# Minibinder mutations against an IS110 family transposase

The binder covers a mostly helical surface of an IS110 family transposase from Actinomycetes, where arginines flank a patch of aromatic, histidine and small residues. The target sequence shown may be a single domain.

Target: PGGEIYLSFPGLGNRLAARIAGEIGDHIEQFNSPNALQCYAGTAPVTRRSGRSELVVARRLAHNRYLGAAVHQWAFCSLRRSRWARAFYDTKIANGKSHHSALRALANRWLEILWHCLTHTVRYDETVHIRNLHTQPAA

Starting binder, 72 residues: DDDEIEKMLEDIDEQIMYVYFLFISYDNALKDPDVDEDEIEEYLEWLMIAIDTLIEQILDFIKFLKKKKKNQ

Backbone model:
């Protein structure tokens, strides 16, 4: 049932969707906001920390880093399948961001949209997403 | 069947492209003095995960082909 929502996203095929769903789990409500999911995945902007903080993050990020790796790959795959994703990425590159940073930012936006879709039990629709951009501030 | 073979090959091709992208990203990061060690380790980890995934996909494909041939 939740699988249909994952598979509705551009660049998110069966294998990658299963990886992401497995890391997020069955209960999206455990993430109270899109930012909570973004932090769990490691795609939100981060201040670099001490080695001990990195080690703790790395243990959770083995699970989060698996999710982070999967959503980074999702962002990469989406570039060929979503015009707004491509434009988002190209803008970041034009502004001097590295490929890694641009894809992380894109992955972060994909997770925001995914959180909304999972929370409200709706499939992704690129036309609706573009319309919503006009009613929400770009960040 | 033939549709599933095509889908599996398409998935493998996409995984190869991602592995190549990560390799180039890793190689570039090694040459950039502004990239820190943690970022380089992240690229390497992601590359290793992507390679492991590709191996699994290829093994699944071989298994599928063997099953299909056995059923002929």
């Amino acid at each position: 049932p939740g699988g249909e929502i994952y598979l509705s996203f551009p660049g998110l095929g069966n294998r990658l969707a299963a990886r992401i769903a497995g890391e997020i789990g069955d209960h999206i409500e455990q993430f109270n906001s899109p930012n909570a999911l973004q932090c769990y995945a490691g795609t939100a902007p981060v201040t670099r920390r001490s080695g001990r903080s990195e080690l703790v993050v790395a243990r959770r990020l083995a699970h989060n880093r698996y999710l982070g790796a999967a959503v980074h790959q999702w962002a990469f795959c989406s570039l060929r399948r979503s015009r707004w994703a491509r434009a988002f990425y190209d803008t970041k590159i034009a502004n001097g961001k590295s490929h890694h940073s641009a894809l992380r930012a894109l992955a972060n936006r994909w997770l925001e949209i995914l959180w909304h879709c999972l929370t409200h039990t709706v499939r992704y629709d690129e036309t609706v997403h573009i319309r919503n951009l006009h009613t929400q501030p770009a960040a | 069947d033939d549709d599933e073979i095509e889908k599996m090959l398409e998935d493998i091709d996409e995984q190869i492209m991602y592995v190549y992208f990560l390799f180039i990203s890793y190689d570039n990061a090694l040459k950039d003095p502004d990239v820190d060690e943690d970022e380089i380790e992240e690229y390497l980890e992601w590359l290793m995960i992507a390679i492991d995934t590709l191996i699994e996909q290829i093994l699944d494909f071989i298994k599928f082909l063997k099953k299909k041939k056995k059923n002929q």

Binder helix 1 lies along target His72, Gln73, Phe76 and Arg80, while helix 2 runs from target His100 past Ala69 and Tyr66 to Arg15. All structures and binding effects here are computed predictions and may be mistaken.

Each variant is built on the best design so far and compared with it. Mutations carry forward only where stated.

## 1. p.Leu22Lys/p.Asp36Asn

Binder Leu22 grazes target His72, and Asp36, in the binder's loop, has no steady contact. Provided both mutations are present, the binder's hold is predicted to loosen sharply. No reliable bound structure emerges. Lysine may be poorly tolerated beside this arginine-rich surface, though the loop change could contribute.

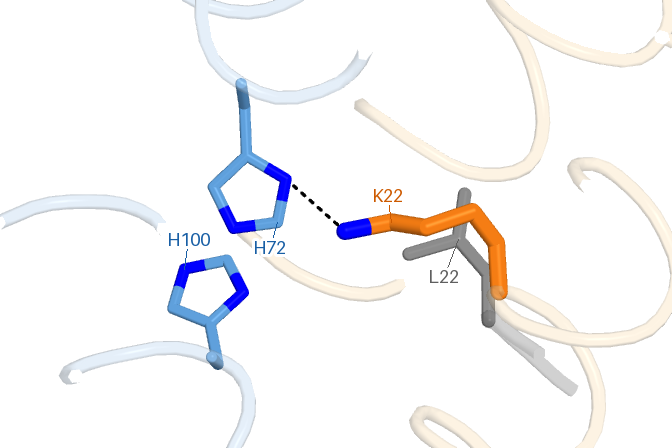
Binder p.Leu22Lys near target His72 and His100, with the old side chain gray, the new one orange and target residues blue. Here and below, any dashes link polar atoms that lie close in one sampled model; the text follows the consensus of the predictions, so the two can differ.

## 2. p.Asp38Tyr/p.Glu45Gln

On binder helix 2, Asp38 has no regular partner and Glu45 forms a salt bridge with target Arg65. The pair probably makes little difference to binding. Tyr38 rests against target Arg60 and Leu61, and Gln45 still touches Arg65. The bridge may be dispensable, or the tyrosine may offset its loss.

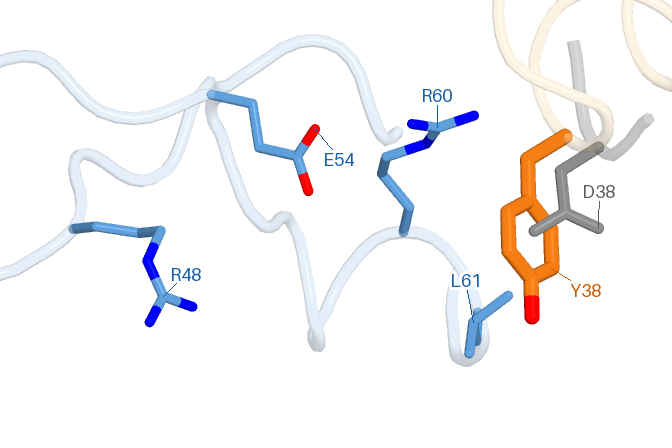
Binder p.Asp38Tyr with target Arg48, Arg60 and Leu61.

## 3. p.Asp36Tyr/p.Thr53Gln

Binder Asp36 lacks a steady contact, and Thr53 on helix 2 just reaches target Arg19. Adding these mutations should make predicted binding tighter, and both carry forward. Gln53 lies against Arg19 while Tyr36 stays unengaged, so glutamine's longer reach is a plausible cause, though it is not tested alone.

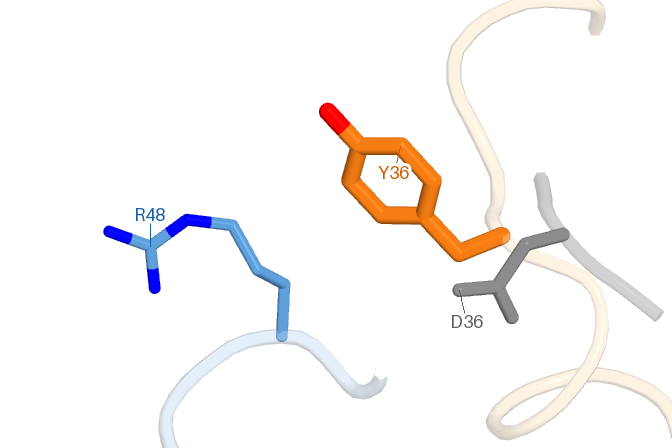
Binder p.Asp36Tyr with target Arg48.

## 4. p.Tyr18Thr/p.Trp46Tyr

Binder Tyr18 hydrogen-bonds to target His72 and the Gln73 backbone and touches Phe76. Binder Trp46 covers target Gly68, Ala69, His72 and His100. Predicted binding after both mutations: reduced, tentatively. Tyr46 keeps those partners, but Thr18 loses His72, and binder Glu14 loses its bridge to target Arg81. Threonine may be too small to replace a ring.

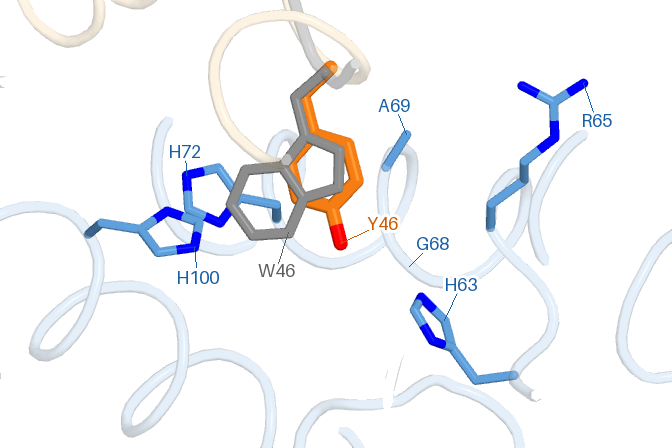
Binder p.Trp46Tyr with target Gly68, Ala69, His72 and His100.

## 5. p.Phe21Met/p.Leu22Pro

Binder Phe21 sits against target Phe76 and Leu103, while neighbouring Leu22 brushes target His72. With these mutations present, the modelled hold loosens greatly. The binder cannot be placed reliably. Proline lacks the backbone hydrogen-bond donor a helix needs and may distort helix 1, although losing the aromatic ring could also matter.

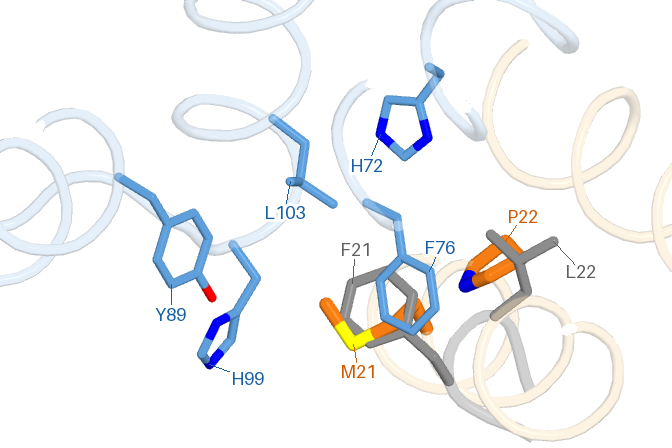
Binder p.Phe21Met/p.Leu22Pro with target His72, Phe76 and Leu103.

## 6. p.Tyr18Phe/p.Trp46Tyr

Binder Tyr18 contacts target His72, Gln73 and Phe76, and binder Trp46 lies over target Gly68 and Ala69. This pair probably improves binding, as modelled, and both mutations carry forward.

Phe18 keeps the packing without the hydrogen bonds, Tyr46 hydrogen-bonds to target His63, and binder Met17 gains target Phe76. Only position 18 differs from variant 4, so phenylalanine is favored over threonine, presumably because its ring fills the site. The separate contribution of Tyr46 is unknown.

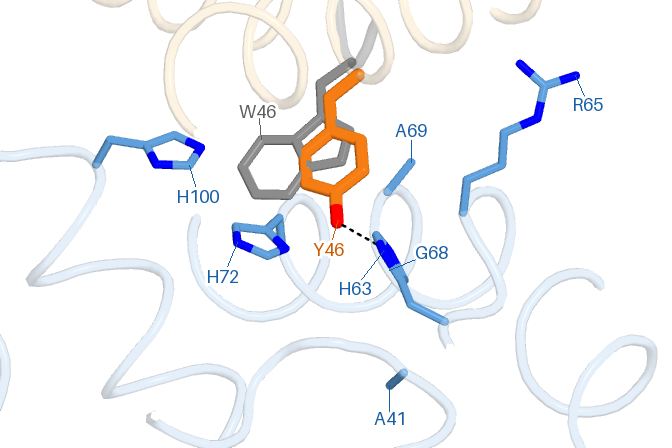
Binder p.Trp46Tyr with target His63, Gly68, Ala69 and His72.

## 7. p.Met8Arg/p.Tyr43Ile

Binder Met8 on helix 1 has no lasting contact, and Tyr43 leans on target His100. Adding the pair is expected to make binding tighter, and both mutations are kept. Arg8 stays unengaged and Ile43 retains His100. Binder Asn28 gains a hydrogen bond to target His99, and binder Glu39 engages target Ser98 and His100. The smaller isoleucine may let this region settle closer, but its effect is not isolated.

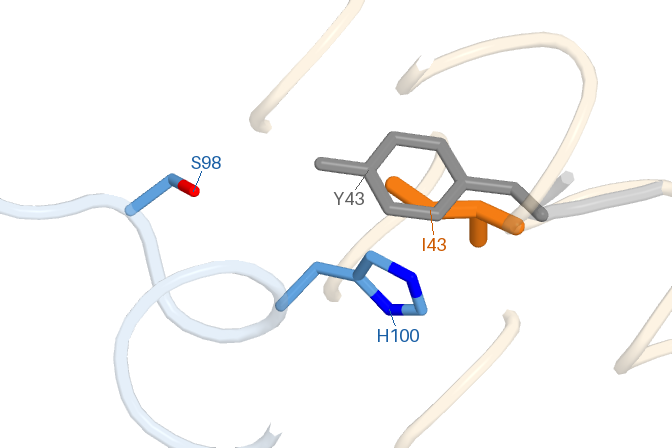
Binder p.Tyr43Ile with target Ser98 and His100.

## 8. p.Glu14Arg/p.Glu45Lys

Binder Glu14 forms salt bridges with target Arg80 and Arg81, as binder Glu45 does with target Arg65. Computed binding after both charge reversals: greatly reduced, tentatively. No dependable complex is found. Repulsion from the target's arginines is the likely cause.

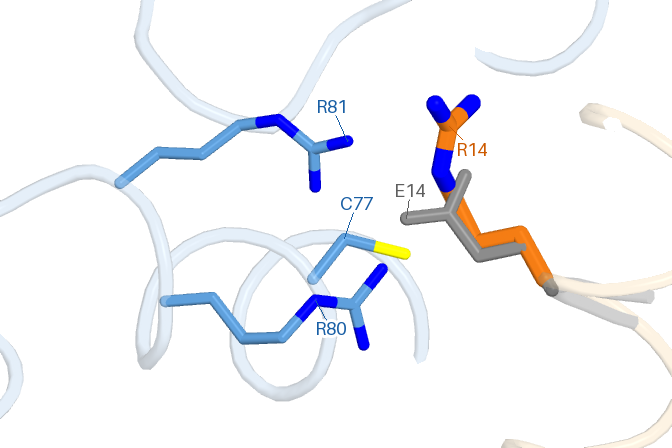
Binder p.Glu14Arg, laid onto the earlier design's pose, with target Cys77, Arg80 and Arg81.

## 9. p.Met17Leu/p.Ser25Asp

Binder Met17 touches target Phe76 and Arg80, and binder Ser25 skims target His99 and His100. Provided both mutations are present, the predicted hold stays about the same. Leu17 keeps only Phe76, Asp25 meets His99, and binder Glu41 pairs with target Arg60. Binder Phe21 and Asn28 both lose contacts, so gains and losses may cancel.

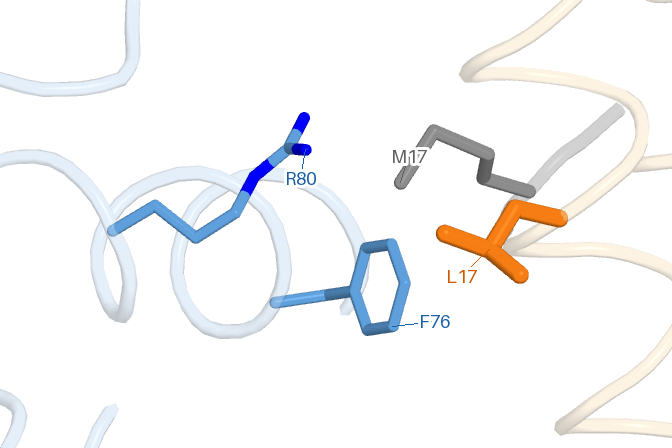
Binder p.Met17Leu with target Phe76 and Arg80.

## 10. p.Lys7Ile/p.Tyr46Arg

Binder Lys7 grazes target Asn14, while binder Tyr46 bonds to target His63 and covers Gly68 and Ala69. The pair probably impairs binding severely, as modelled. Ile7 has no steady partner. Arg46 keeps the packing but loses the hydrogen bond, and binder Glu14, Met17 and Asn28 each lose a contact. A flexible cation seems a poor substitute for a ring here.

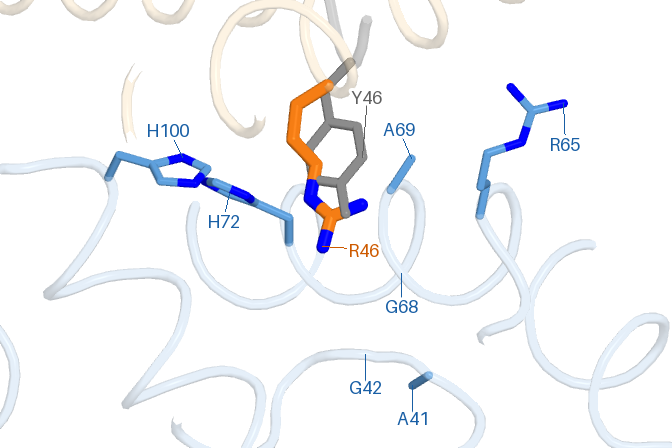
Binder p.Tyr46Arg with target Gly68, Ala69, His72 and His100.

## 11. p.Asp38Tyr/p.Gln57Trp

Binder Asp38 just reaches target Arg59, and binder Gln57 lies against target Arg15. Adding these mutations should make predicted binding weaker. Tyr38 meets target Arg48. Trp57 still touches Arg15, but that arginine trades its bridges with binder Glu56 and Asp60 for one with Asp11, close to the like charge of binder Arg8. Tryptophan's bulk may drive this rearrangement.

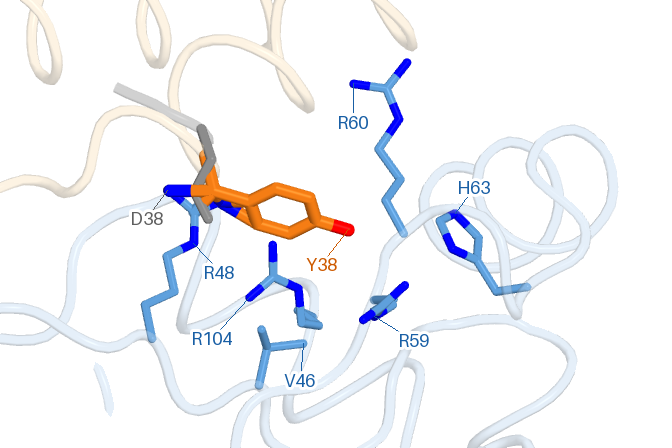
Binder p.Asp38Tyr with target Arg48, Arg59 and Arg60.

## 12. p.Glu14Gly/p.Glu39Phe

Binder Glu14 engages target Cys77, Arg80 and Arg81, and binder Glu39 hydrogen-bonds to target Ser98. Predicted binding after the pair: much reduced, tentatively. Gly14 has no stable contact, and Phe39 touches target His100 and Ser101 without the hydrogen bond. Lost salt bridges are a likely cause, and glycine may also destabilize helix 1.

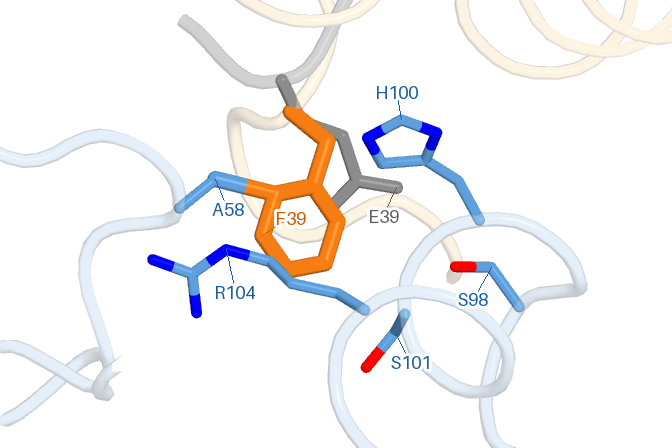
Binder p.Glu39Phe with target Ser98, His100 and Ser101.

## 13. p.Glu42Arg/p.Glu56Gly

Binder Glu42 bonds to target His100 and Arg104, and binder Glu56 pairs with target Arg15. With both mutations present, the hold is expected to stay roughly level. Arg42 hydrogen-bonds to target His63 and the Gly42 backbone, though near positively charged Arg59, and Gly56 scarcely reaches Arg15. The new bonds may offset the lost ones, including those from binder Asn28 and Glu39.

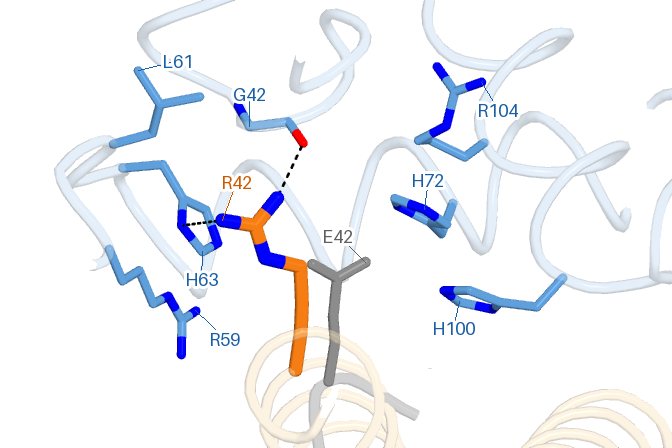
Binder p.Glu42Arg with target Gly42, Arg59, His63 and Arg104.

## 14. p.Asn28Phe/p.Ile49Glu

Binder Asn28 hydrogen-bonds to target His99, and binder Ile49 nestles among target Arg65, Tyr66 and Ala69. The pair is predicted to impair binding greatly. No trustworthy placement results. Variants 9 and 13 tolerate losing the Asn28 bond, which points toward burying a charge at position 49, though the bulk of Phe28 could contribute.

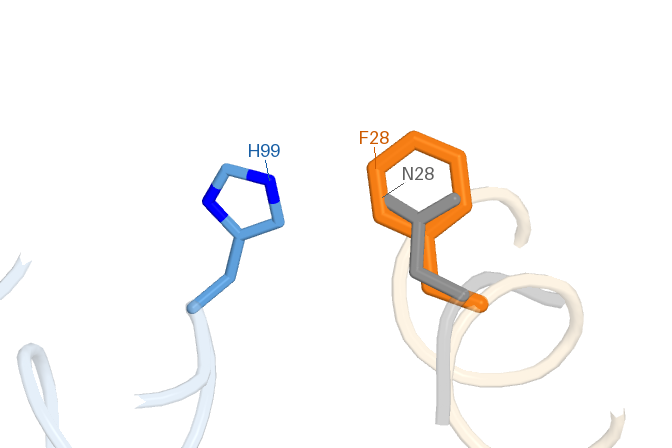
Binder p.Asn28Phe, laid onto the earlier design's pose, with target His99.

## 15. p.Glu14Asp/p.Ile49Val

Binder Glu14 reaches target Cys77, Arg80 and Arg81, and binder Ile49 reaches target Arg65, Tyr66 and Ala69. Shortening both should make modelled binding weaker. Asp14 keeps only Arg80, and Val49 only Ala69. Since the chemistry is conserved, length appears to matter at one or both sites.

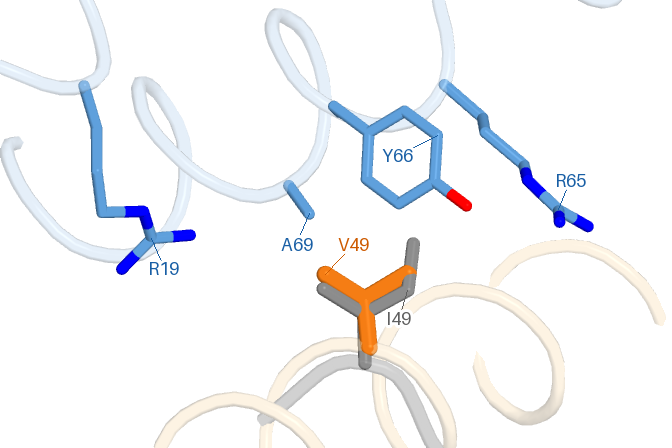
Binder p.Ile49Val with target Arg65, Tyr66 and Ala69.

## 16. p.Met17Tyr/p.Phe18Thr

Binder Met17 lies on target Phe76 and Arg80, and binder Phe18 spans target His72, Gln73 and Phe76. Computed binding after these mutations: reduced, tentatively. Tyr17 retains just Phe76 and Thr18 just Gln73, while binder Phe21 and Asn28 lose target His99. As in variant 4, removing the ring at position 18 may underlie the loss.

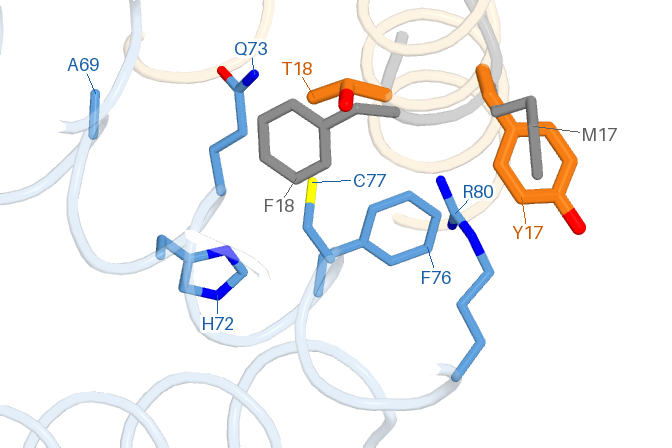
Binder p.Met17Tyr/p.Phe18Thr with target His72, Gln73, Phe76 and Arg80.

## 17. p.Glu39Asp/p.Tyr46Phe

Binder Glu39 and Tyr46 hydrogen-bond to target Ser98 and His63, respectively. Provided both mutations are present, the predicted hold loosens. Asp39 switches to a salt bridge with target Arg104, and Phe46 keeps its packing but has no hydroxyl for His63. Losing either bond to these target loop residues could explain the result.

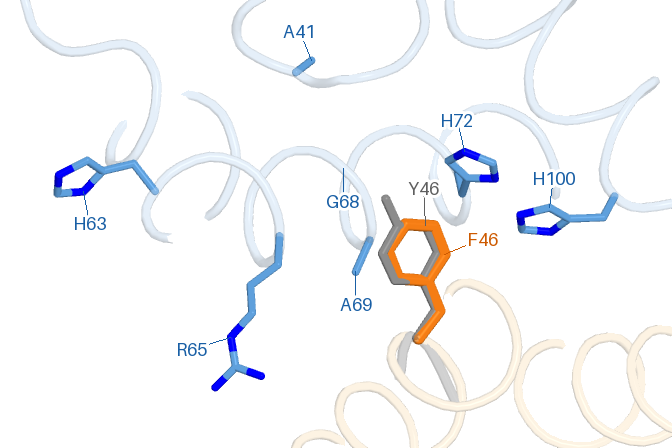
Binder p.Tyr46Phe with target His63, Gly68, Ala69 and His72.

## 18. p.Asp38Lys/p.Ile49Gln

Binder Asp38 brushes target Arg59, and binder Ile49 fills the space by target Arg65, Tyr66 and Ala69. The pair probably impairs binding severely, as modelled. The binder sits differently, with Lys38 against target Arg80 and Gln49 disengaged. As in variant 14, a polar residue at position 49 may remove a hydrophobic anchor, though the charge reversal could share responsibility.

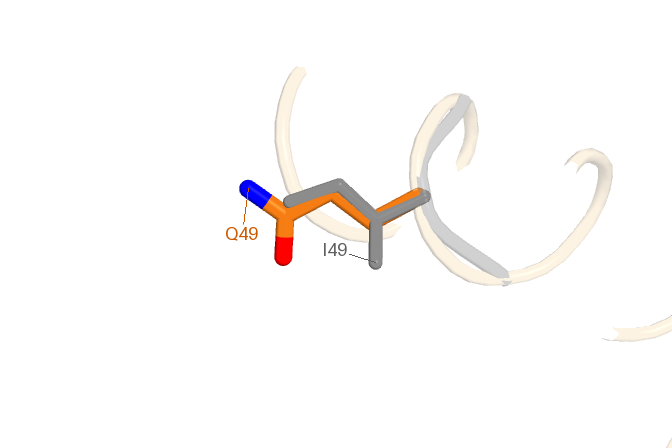
Binder p.Ile49Gln, with the old binder laid onto the new pose and no target residue close enough to draw.

## The resulting design

The best design overall is variant 7, which carries p.Met8Arg/p.Tyr18Phe/p.Asp36Tyr/p.Tyr43Ile/p.Trp46Tyr/p.Thr53Gln. It is predicted to bind far better than the starting binder, and its interface is modelled with confidence.

Final binder: DDDEIEKRLEDIDEQIMFVYFLFISYDNALKDPDVYEDEIEEILEYLMIAIDQLIEQILDFIKFLKKKKKNQ

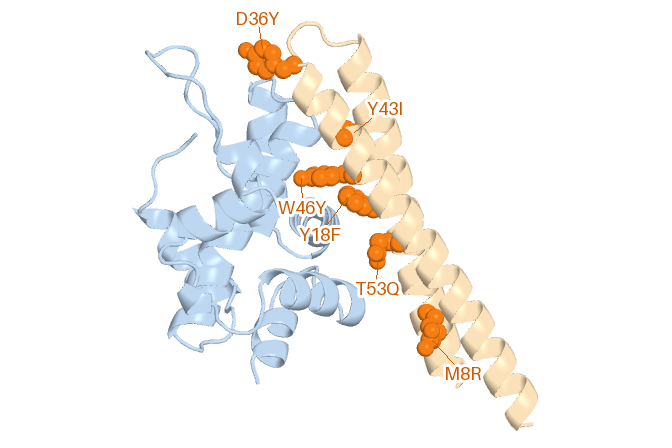
The final complex, with the target pale blue, the binder pale orange and side chains that differ from the start as orange spheres.

## What this target wants from a binder

On helix 1, the predictions favor glutamate at position 14, long enough to reach target Arg80 and Arg81, and aromatic rings at 18 and 21 around target Phe76. On helix 2, they favor an aromatic residue at 46, where tyrosine can also bond to target His63, and isoleucine at 49 against target Arg65, Tyr66 and Ala69.

Around this core, binder Glu39 and Ile43 meet target His100, while binder Gln53, Glu56 and Asp60 surround target Arg15. Binder positions 17, 25, 42 and 56 tolerate some change, as does 45 when made neutral.

Because mutations come in pairs, most single-site preferences are inferences. The predictions disfavor variants that shorten 14, 18 or 49, put positive charge at 14, 22 or 46, make 49 polar, place proline in helix 1, or crowd target Arg15 with a bulky residue at 57.